Reshaping a minibinder against a cyanobacterial PfkB domain protein

A methionine sits on a strand of the target, where an isoleucine and a phenylalanine from the starting binder meet it. The target is a carbohydrate kinase PfkB domain-containing protein from Cyanophyceae, and the binder has 64 residues. All structures and binding outcomes here are computed, not measured.

Target sequence: MARGLFVGLMTLDCLYRVDHVPAANEKLVAQDCLLLAGGPATNAAVTFAHLGHQATVMGALGQHPLTQLIRAELSQHGVAIAPLLSDTPEPPPLSTSLITLATGERAVVSRNAVGRQRHRHRSWRLP

Starting binder: MKIDAVVIDRSGDEAKDTLSREEAAELANELARRLRKKGIEVILAGDEPDLSEEDFKRIEEFAE

Structure prediction before any mutation:
């Protein structure tokens, strides 16, 4: 049994299974909807845990209630969380995928950030 | 607690970047060097720096 630390974004991914990608102003009803914890590091950690190892994901979660969905899903996979320091009230990074049933093709919209401003500084060194 | 491997996915967005790309790469490489010296396997993925200096310190503290 190995112990892995996976550092990266913990996203909340909404997947809709649809017959087609809707045109402008078209309303669809999806065939299915899944809410999953995502992000490349998070996905790797879940896989590592499924292989029988100990996985911990480290990333910013903040204070938004939607982060509880991420925590619940990772707990179900036996993945521990070590949060980076963050007090943001903003929702976690979000994505929505439309998956076309017949082809498996994906159309993705994501929002991983709000506007940013350079905060500070310069060269820093690890201790 | 001892970590056997660390994977750092640096595929972030631009909104969180408080370090220049060069500064973040220097910190990530230095962290990798120190952890590898302790026998920890380190994988650095992606090119976009989205971690602060404090984040790198916390990663090292958690890994050892």
């Amino acid at each position: 049994m190995a112990r892995g630390l996976f550092v990266g974004l913990m996203t909340l991914d909404c997947l809709y299974r649809v017959d087609h990608v809707p045109a402008a102003n078209e309303k669809l009803v999806a065939q299915d909807c899944l809410l999953l914890a995502g992000g490349p590091a998070t996905n790797a950690a879940v896989t590592f845990a499924h292989l029988g190892h100990q996985a911990t994901v480290m990333g910013a979660l903040g204070q938004h209630p939607l982060t509880q969905l991420i925590r619940a899903e990772l707990s179900q996979h036996g993945v521990a969380i070590a949060p980076l320091l963050s007090d943001t009230p903003e929702p976690p990074p979000l994505s929505t995928s439309l998956i076309t049933l017949a082809t498996g093709e994906r159309a993705v919209v994501s929002r991983n950030a709000v506007g940013r401003q350079r905060h500070r500084h310069r060269s820093w060194r690890l201790p | 607690m001892k970590i056997d491997a660390v994977v750092i996915d640096r595929s972030g967005d631009e909104a969180k970047d408080t370090l220049s790309r060069e500064e973040a790469a220097e910190l990530a490489n230095e962290l990798a060097r120190r952890l590898r010296k302790k026998g920890i396997e380190v994988i650095l993925a992606g090119d976009e720096p989205d971690l602060s200096e404090e984040d790198f310190k916390r990663i090292e503290e958690f890994a050892e």

The binder's first strand pairs through backbone hydrogen bonds with target Arg3, Leu5 and Val7, while its second helix lies against target Leu5, Val7, Thr56, Met58, Ala82 and Leu84. Each design is made from the best one so far, the baseline, and compared with it. Changes always refer to the binder.

The first design is I3K. Binder Ile3, in the loop before the first strand, rests against target Leu5. When I3K is introduced, the predicted complex is far weaker, and no reliable binding arrangement emerges. A charged lysine is probably a poor neighbour for the target's leucine. The starting design remains the baseline.

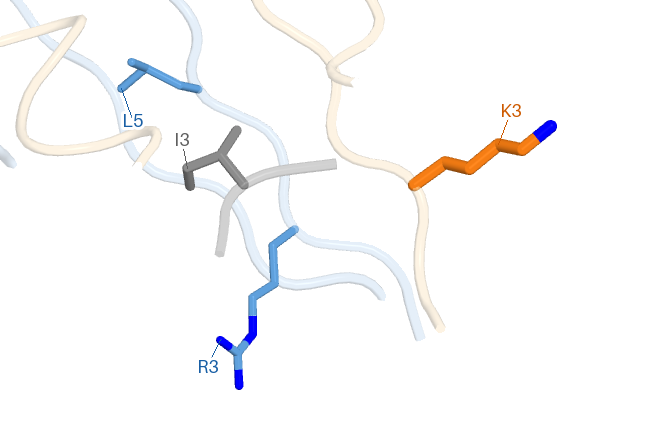
I3K near target Arg3 and Leu5, with the old side chain gray, the new one orange and target residues blue. Only one of the repeated predictions is pictured each time, with dashes for its possible hydrogen bonds; some don't hold up in repeat predictions, and the text doesn't count them.

Next comes I3K/A5L/R58E. Alongside the Ile3 change, it replaces binder Ala5, whose backbone pairs with target Arg3 and Leu5, and binder Arg58, which touches target Leu84 from the second helix. The model estimates that this combination greatly diminishes binding, and it cannot place the binder with confidence. I3K alone does the same, so this result says little about the other two changes. None is kept.

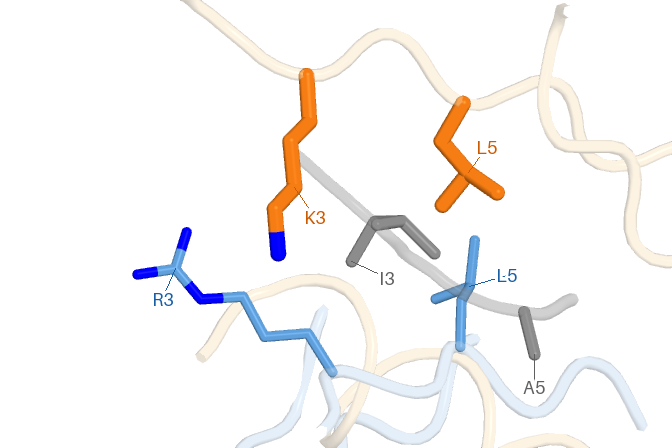
A5L and I3K near target Arg3 and Leu5.

A5L is then tried alone, at a strand position where alanine contributes only backbone hydrogen bonds. The predicted interface is better than that of the baseline. The binder shifts, and its new Leu5 keeps the bonds to target Arg3 and Leu5 while reaching target Phe48. The larger side chain probably buries hydrophobic surface that alanine cannot reach. Binder Ile3 loses its contact with target Leu5, so that contact appears dispensable. A5L becomes the baseline.

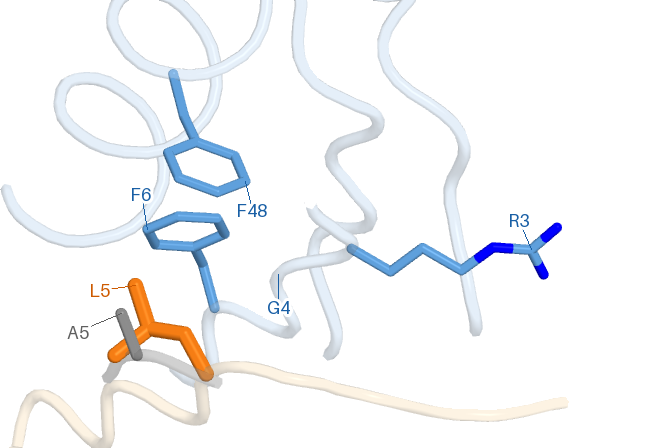
A5L among target Arg3, Gly4, Phe6 and Phe48.

L44I alters the binder's second strand, where Leu44 has no lasting contact with the target. With this modification, predicted affinity falls. Ile44 makes no lasting contact either, so the interface offers no explanation, though branching nearer the backbone might disturb the binder's own packing. Leu44 stays.

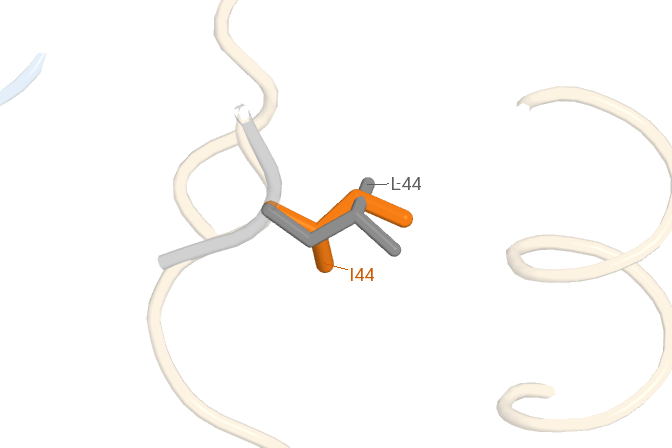
L44I, with no target residue close enough to be drawn.

V7I adds one carbon in the middle of the paired strand. Binder Val7 hydrogen bonds through its backbone to target Leu5 and Val7 and sets its side chain against target Phe6. The variant is predicted to engage the target far less strongly than the baseline, with no dependable placement. There may be too little room here for a longer side chain without straining the strand pairing. Val7 stays.

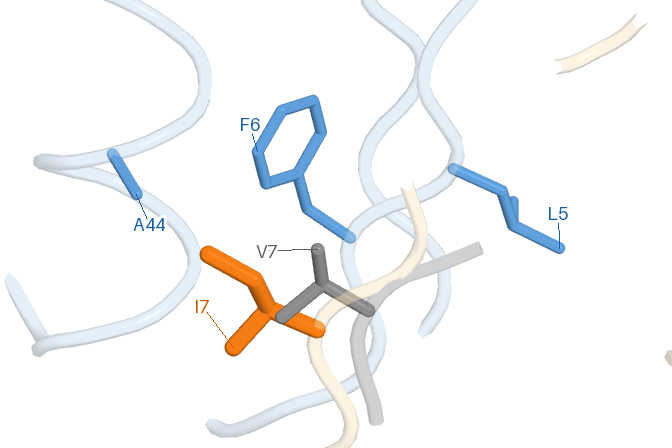
V7I beside target Leu5, Phe6 and Ala44.

L5D/D9E/D47F changes both ends of that strand and a loop. Binder Leu5 pairs with the target strand and touches target Phe48; binder Asp9 bonds to the backbone of target Val7 and touches target Pro40 and Ala41; binder Asp47 has no regular partner. Following these changes, the binder is expected to bind far more weakly, and its position is uncertain. A charge in place of leucine beside a phenylalanine is a plausible cause, although no change is isolated. All three are dropped.

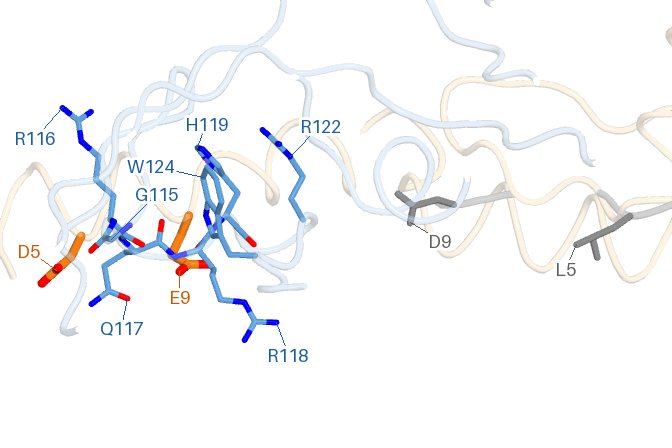
D9E and L5D, shown with target residues including Arg116, Arg118 and Trp124.

In R21L/L51F/F62Y, binder Arg21 is a first-helix residue with no stable target contact, and binder Leu51 meets target Val7 from a loop. Binder Phe62, on the second helix, lies against target Leu5, Thr56, Met58 and Ala82. When these changes are introduced, the modelled complex is far weaker and has no trustworthy arrangement. A bulkier ring at 51 or an added hydroxyl at 62 could upset the hydrophobic packing, but their effects cannot be separated. The baseline stands.

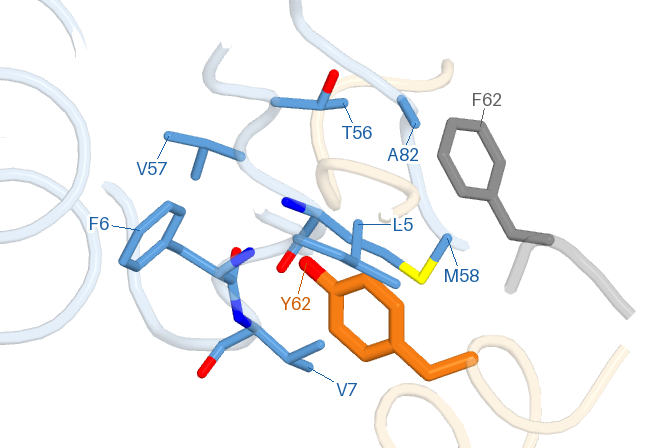
F62Y among target residues including Leu5, Thr56, Met58 and Ala82.

E14P replaces a binder loop glutamate that only grazes target Asn112. The model estimates that it sharply diminishes binding, and finds no convincing position for the binder. So faint a contact does not explain the loss. Proline restricts the backbone, which may matter for the loop in this particular sequence. Glu14 stays.

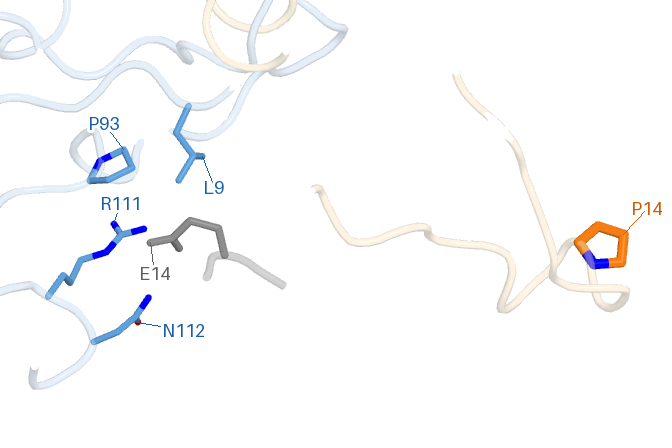
E14P near target Leu9, Pro93, Arg111 and Asn112.

R10M/A45T/R58E combines changes in a loop, the second strand and the second helix. Binder Arg10 and Ala45 have no persistent target contacts, while binder Arg58 now touches target Met58 and Leu84. The predicted interface is better than that of the baseline. Met10 and Thr45 make no lasting contacts either, and Glu58 keeps only target Leu84. As the binder shifts, its Leu5 gains target Phe6 and its Glu14 settles against target Asn112, while its Val6 leaves target Leu5 and its Asp9 leaves target Ala41. The gain may come from this reseating, but no single change can take the credit. All three join A5L in the baseline.

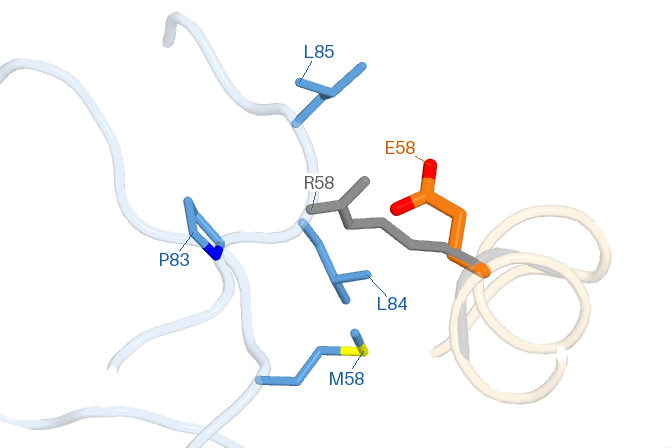
R58E beside target Met58, Pro83, Leu84 and Leu85.

K2Y/E14L/E48G changes three loop residues. Binder Lys2 brushes target Arg3, binder Glu14 rests on target Asn112, and binder Glu48 has no regular contact. With these modifications, predicted affinity falls. The binder moves: Tyr2 still only brushes target Arg3, Leu14 trades target Asn112 for Leu9, and Gly48 gains no partner. The new hydrophobic contact does not secure a gain, and the cause of the loss is unresolved. None is carried forward.

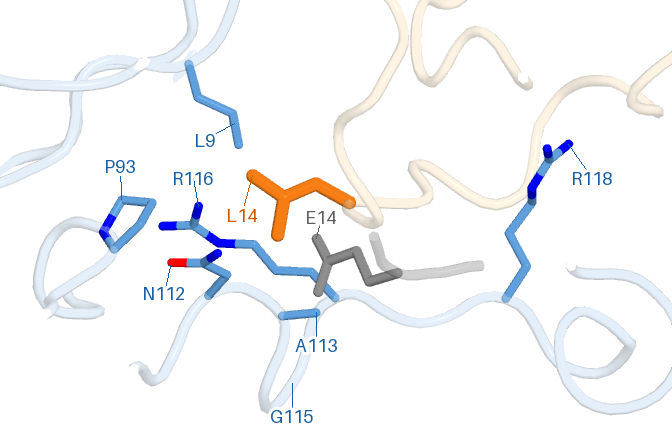
E14L near target residues including Leu9, Asn112 and Ala113.

D13E lengthens binder Asp13, a loop residue that in this baseline hydrogen bonds to target Asn112. The variant is predicted to engage the target about as strongly as the baseline. Glu13 touches target Asn112 without the hydrogen bond, and binder Ala15 picks up target Arg116. The bond is either worth little or offset by the new contact. Asp13 is retained.

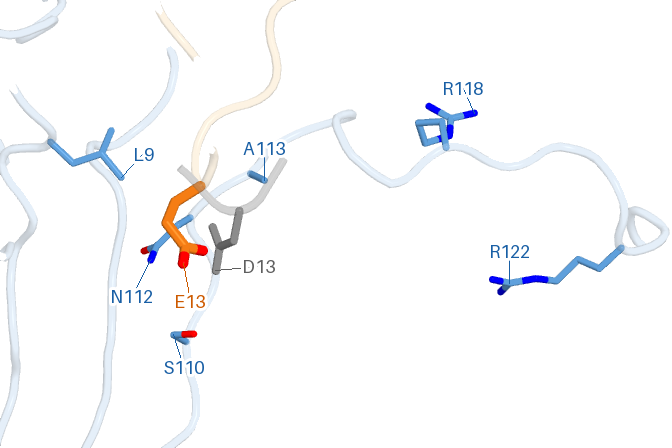
D13E near target residues including Ser110, Asn112 and Arg118.

V7G/D9N/F62Y revisits three interface positions. Binder Val7 and Asp9 pair with the target strand and touch target Phe6 and Pro40 respectively, while binder Phe62 spans target Leu5, Thr56, Met58 and Ala82. Following these changes, the binder is expected to bind more weakly. The backbone bonds survive and Asn9 keeps target Pro40, but Gly7 loses target Phe6 and Tyr62 loses target Thr56. Binder Ile3 and Val6 regain target Leu5, and the side-on contact with target Asn112 passes from binder Glu14 to Asp13. Poorer packing at 7 and 62 is a reasonable, unproven explanation. The baseline is unchanged.

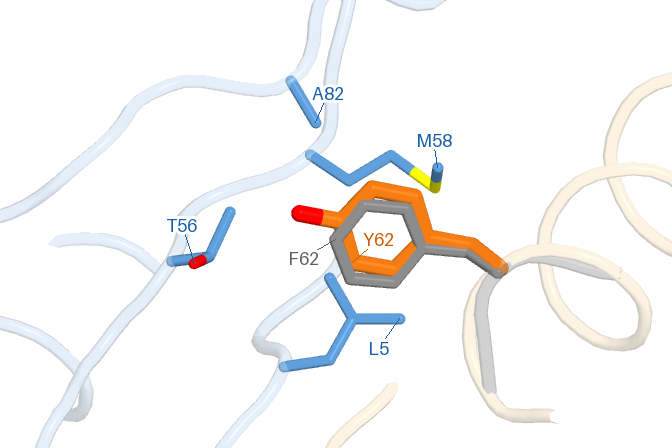
F62Y beside target Leu5, Thr56, Met58 and Ala82.

In D4T/E58K/F62Q, binder Asp4 is the loop residue that touches target Ala2 and hydrogen bonds to the backbone of target Arg3. Binder Glu58 meets target Leu84, and binder Phe62 covers the patch around target Met58. When these changes are introduced, the predicted complex is far weaker, with no credible placement. Polar glutamine seems ill suited to replace the ring, though losing Asp4 or reversing the charge at 58 could contribute. All are discarded.

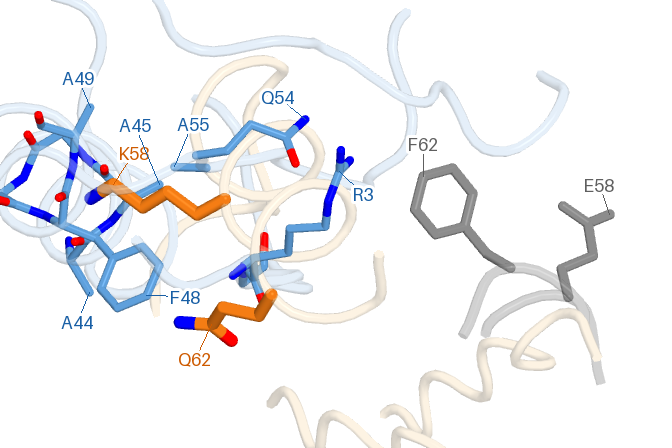
F62Q and E58K, shown with target residues including Arg3, Phe48 and Gln54.

D55E extends binder Asp55, which lies against target Leu84 on the second helix. The model estimates that it diminishes binding. Glu55 keeps target Leu84 and even forms a salt bridge with target Arg118, but the binder shifts. Its Ile3 and Val6 meet target Leu5 and its Glu53 reaches target Trp124, while its Leu5 loses target Phe6. The added contacts apparently do not repay the rearrangement. Asp55 stays.

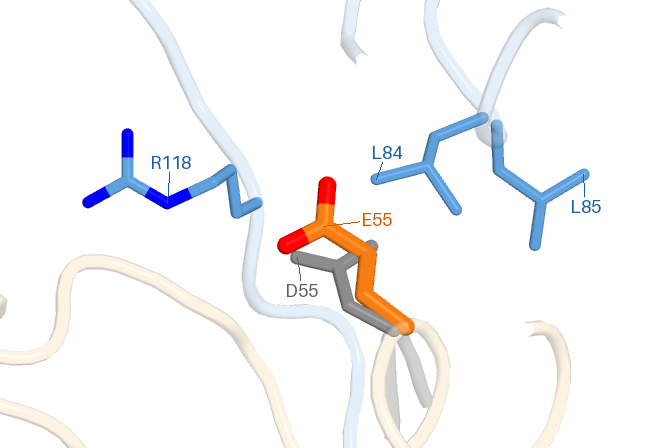
D55E near target Leu84, Leu85 and Arg118.

D13S removes the charge from binder Asp13, the hydrogen bond partner of target Asn112. The predicted interface is about equal to that of the baseline. Ser13 hardly reaches target Asn112, and binder Glu14 loses its contact there too. Together with D13E, this suggests that the hydrogen bond contributes little. The baseline keeps Asp13.

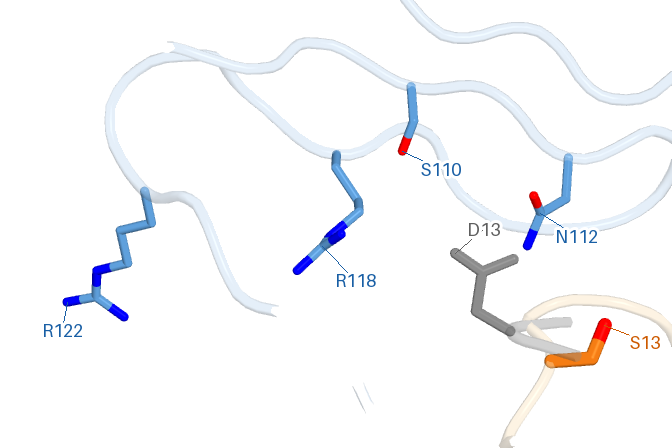
D13S near target Ser110, Asn112, Arg118 and Arg122.

D55I puts a hydrophobic side chain where binder Asp55 meets target Leu84. With this modification, predicted affinity falls steeply. Ile55 still touches target Leu84, but the binder moves. Its Val6 gains target Leu5, and its Glu53 touches target Trp124 and bonds to the backbone of target Arg125. Meanwhile binder Leu5 loses target Phe6, and binder Leu51 loses target Val7. Both replacements at 55 thus cost packing along the target strand, suggesting that the short aspartate suits the baseline's seating. It stays.

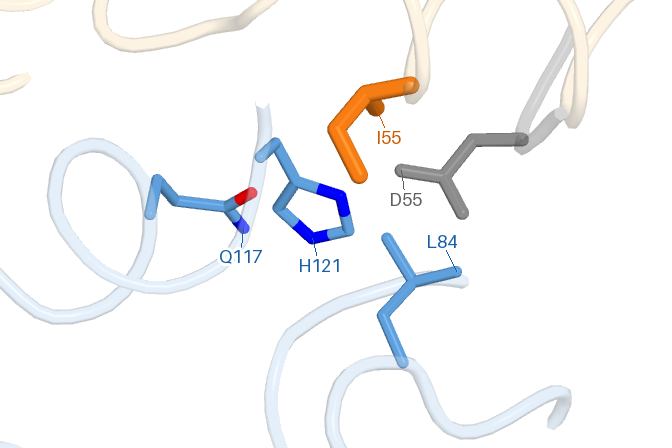
D55I near target Leu84, Gln117 and His121.

E14P/T45V/D50N changes binder Glu14, which rests on target Asn112; binder Thr45, which has no steady partner; and binder Asp50, a loop residue grazing target Leu9. The variant is predicted to engage the target about as strongly as the baseline. Pro14 and Val45 make no lasting contacts, Asn50 grazes target Arg118, and binder Val6 regains target Leu5. Proline at 14 is tolerated here despite its earlier large penalty, so its effect seems to depend on the surrounding sequence. These changes are not adopted.

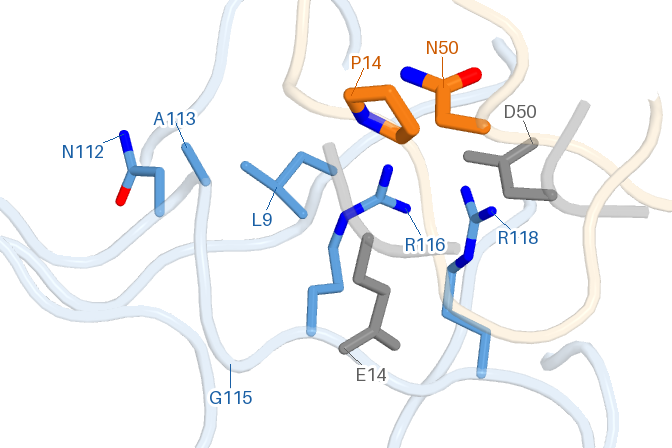
E14P and D50N near target residues including Leu9, Asn112 and Arg118.

The best design overall is A5L/R10M/A45T/R58E. It is predicted to bind far better than the start, with a confidently modelled interface.

Final binder: MKIDLVVIDMSGDEAKDTLSREEAAELANELARRLRKKGIEVILTGDEPDLSEEDFKEIEEFAE

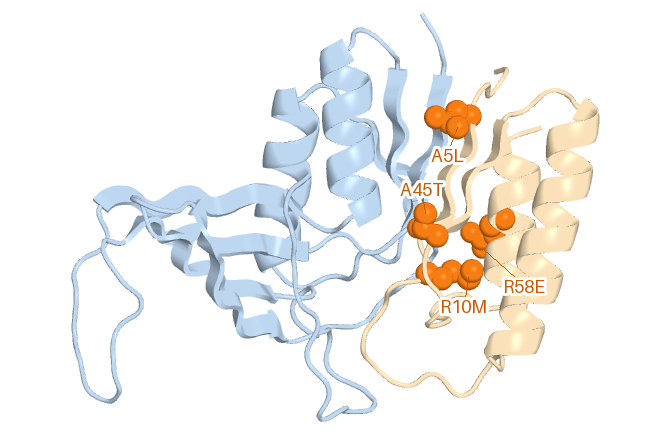
The final complex, with the target pale blue, the binder pale orange and the side chains that differ from the start as orange spheres.

For this target, the predictions favor a paired strand flanked by well-fitted hydrophobic side chains. Binder positions 4, 5, 7 and 9 supply backbone hydrogen bonds to target Arg3, Leu5 and Val7. Leucine at binder position 5, reaching target Phe48 and Phe6, is the only change shown to help on its own. Position 7 favors valine against target Phe6, with even isoleucine poorly tolerated. Binder Ile8, Leu51 and Ile59 gather around target Val7, and binder Phe62 covers target Leu5, Thr56, Met58 and Ala82. Every design replacing that phenylalanine fares worse, though always with other changes present.

Beside target Leu84, the predictions favor aspartate at binder position 55 and accept glutamate at 58, which arrives together with Met10 and Thr45. The binder loop facing target Asn112 is more forgiving, especially at position 13. They disfavor lysine at binder position 3, isoleucine at 44 and probably a charge at 5, and they warn against adding peripheral contacts at the cost of packing along the target strand.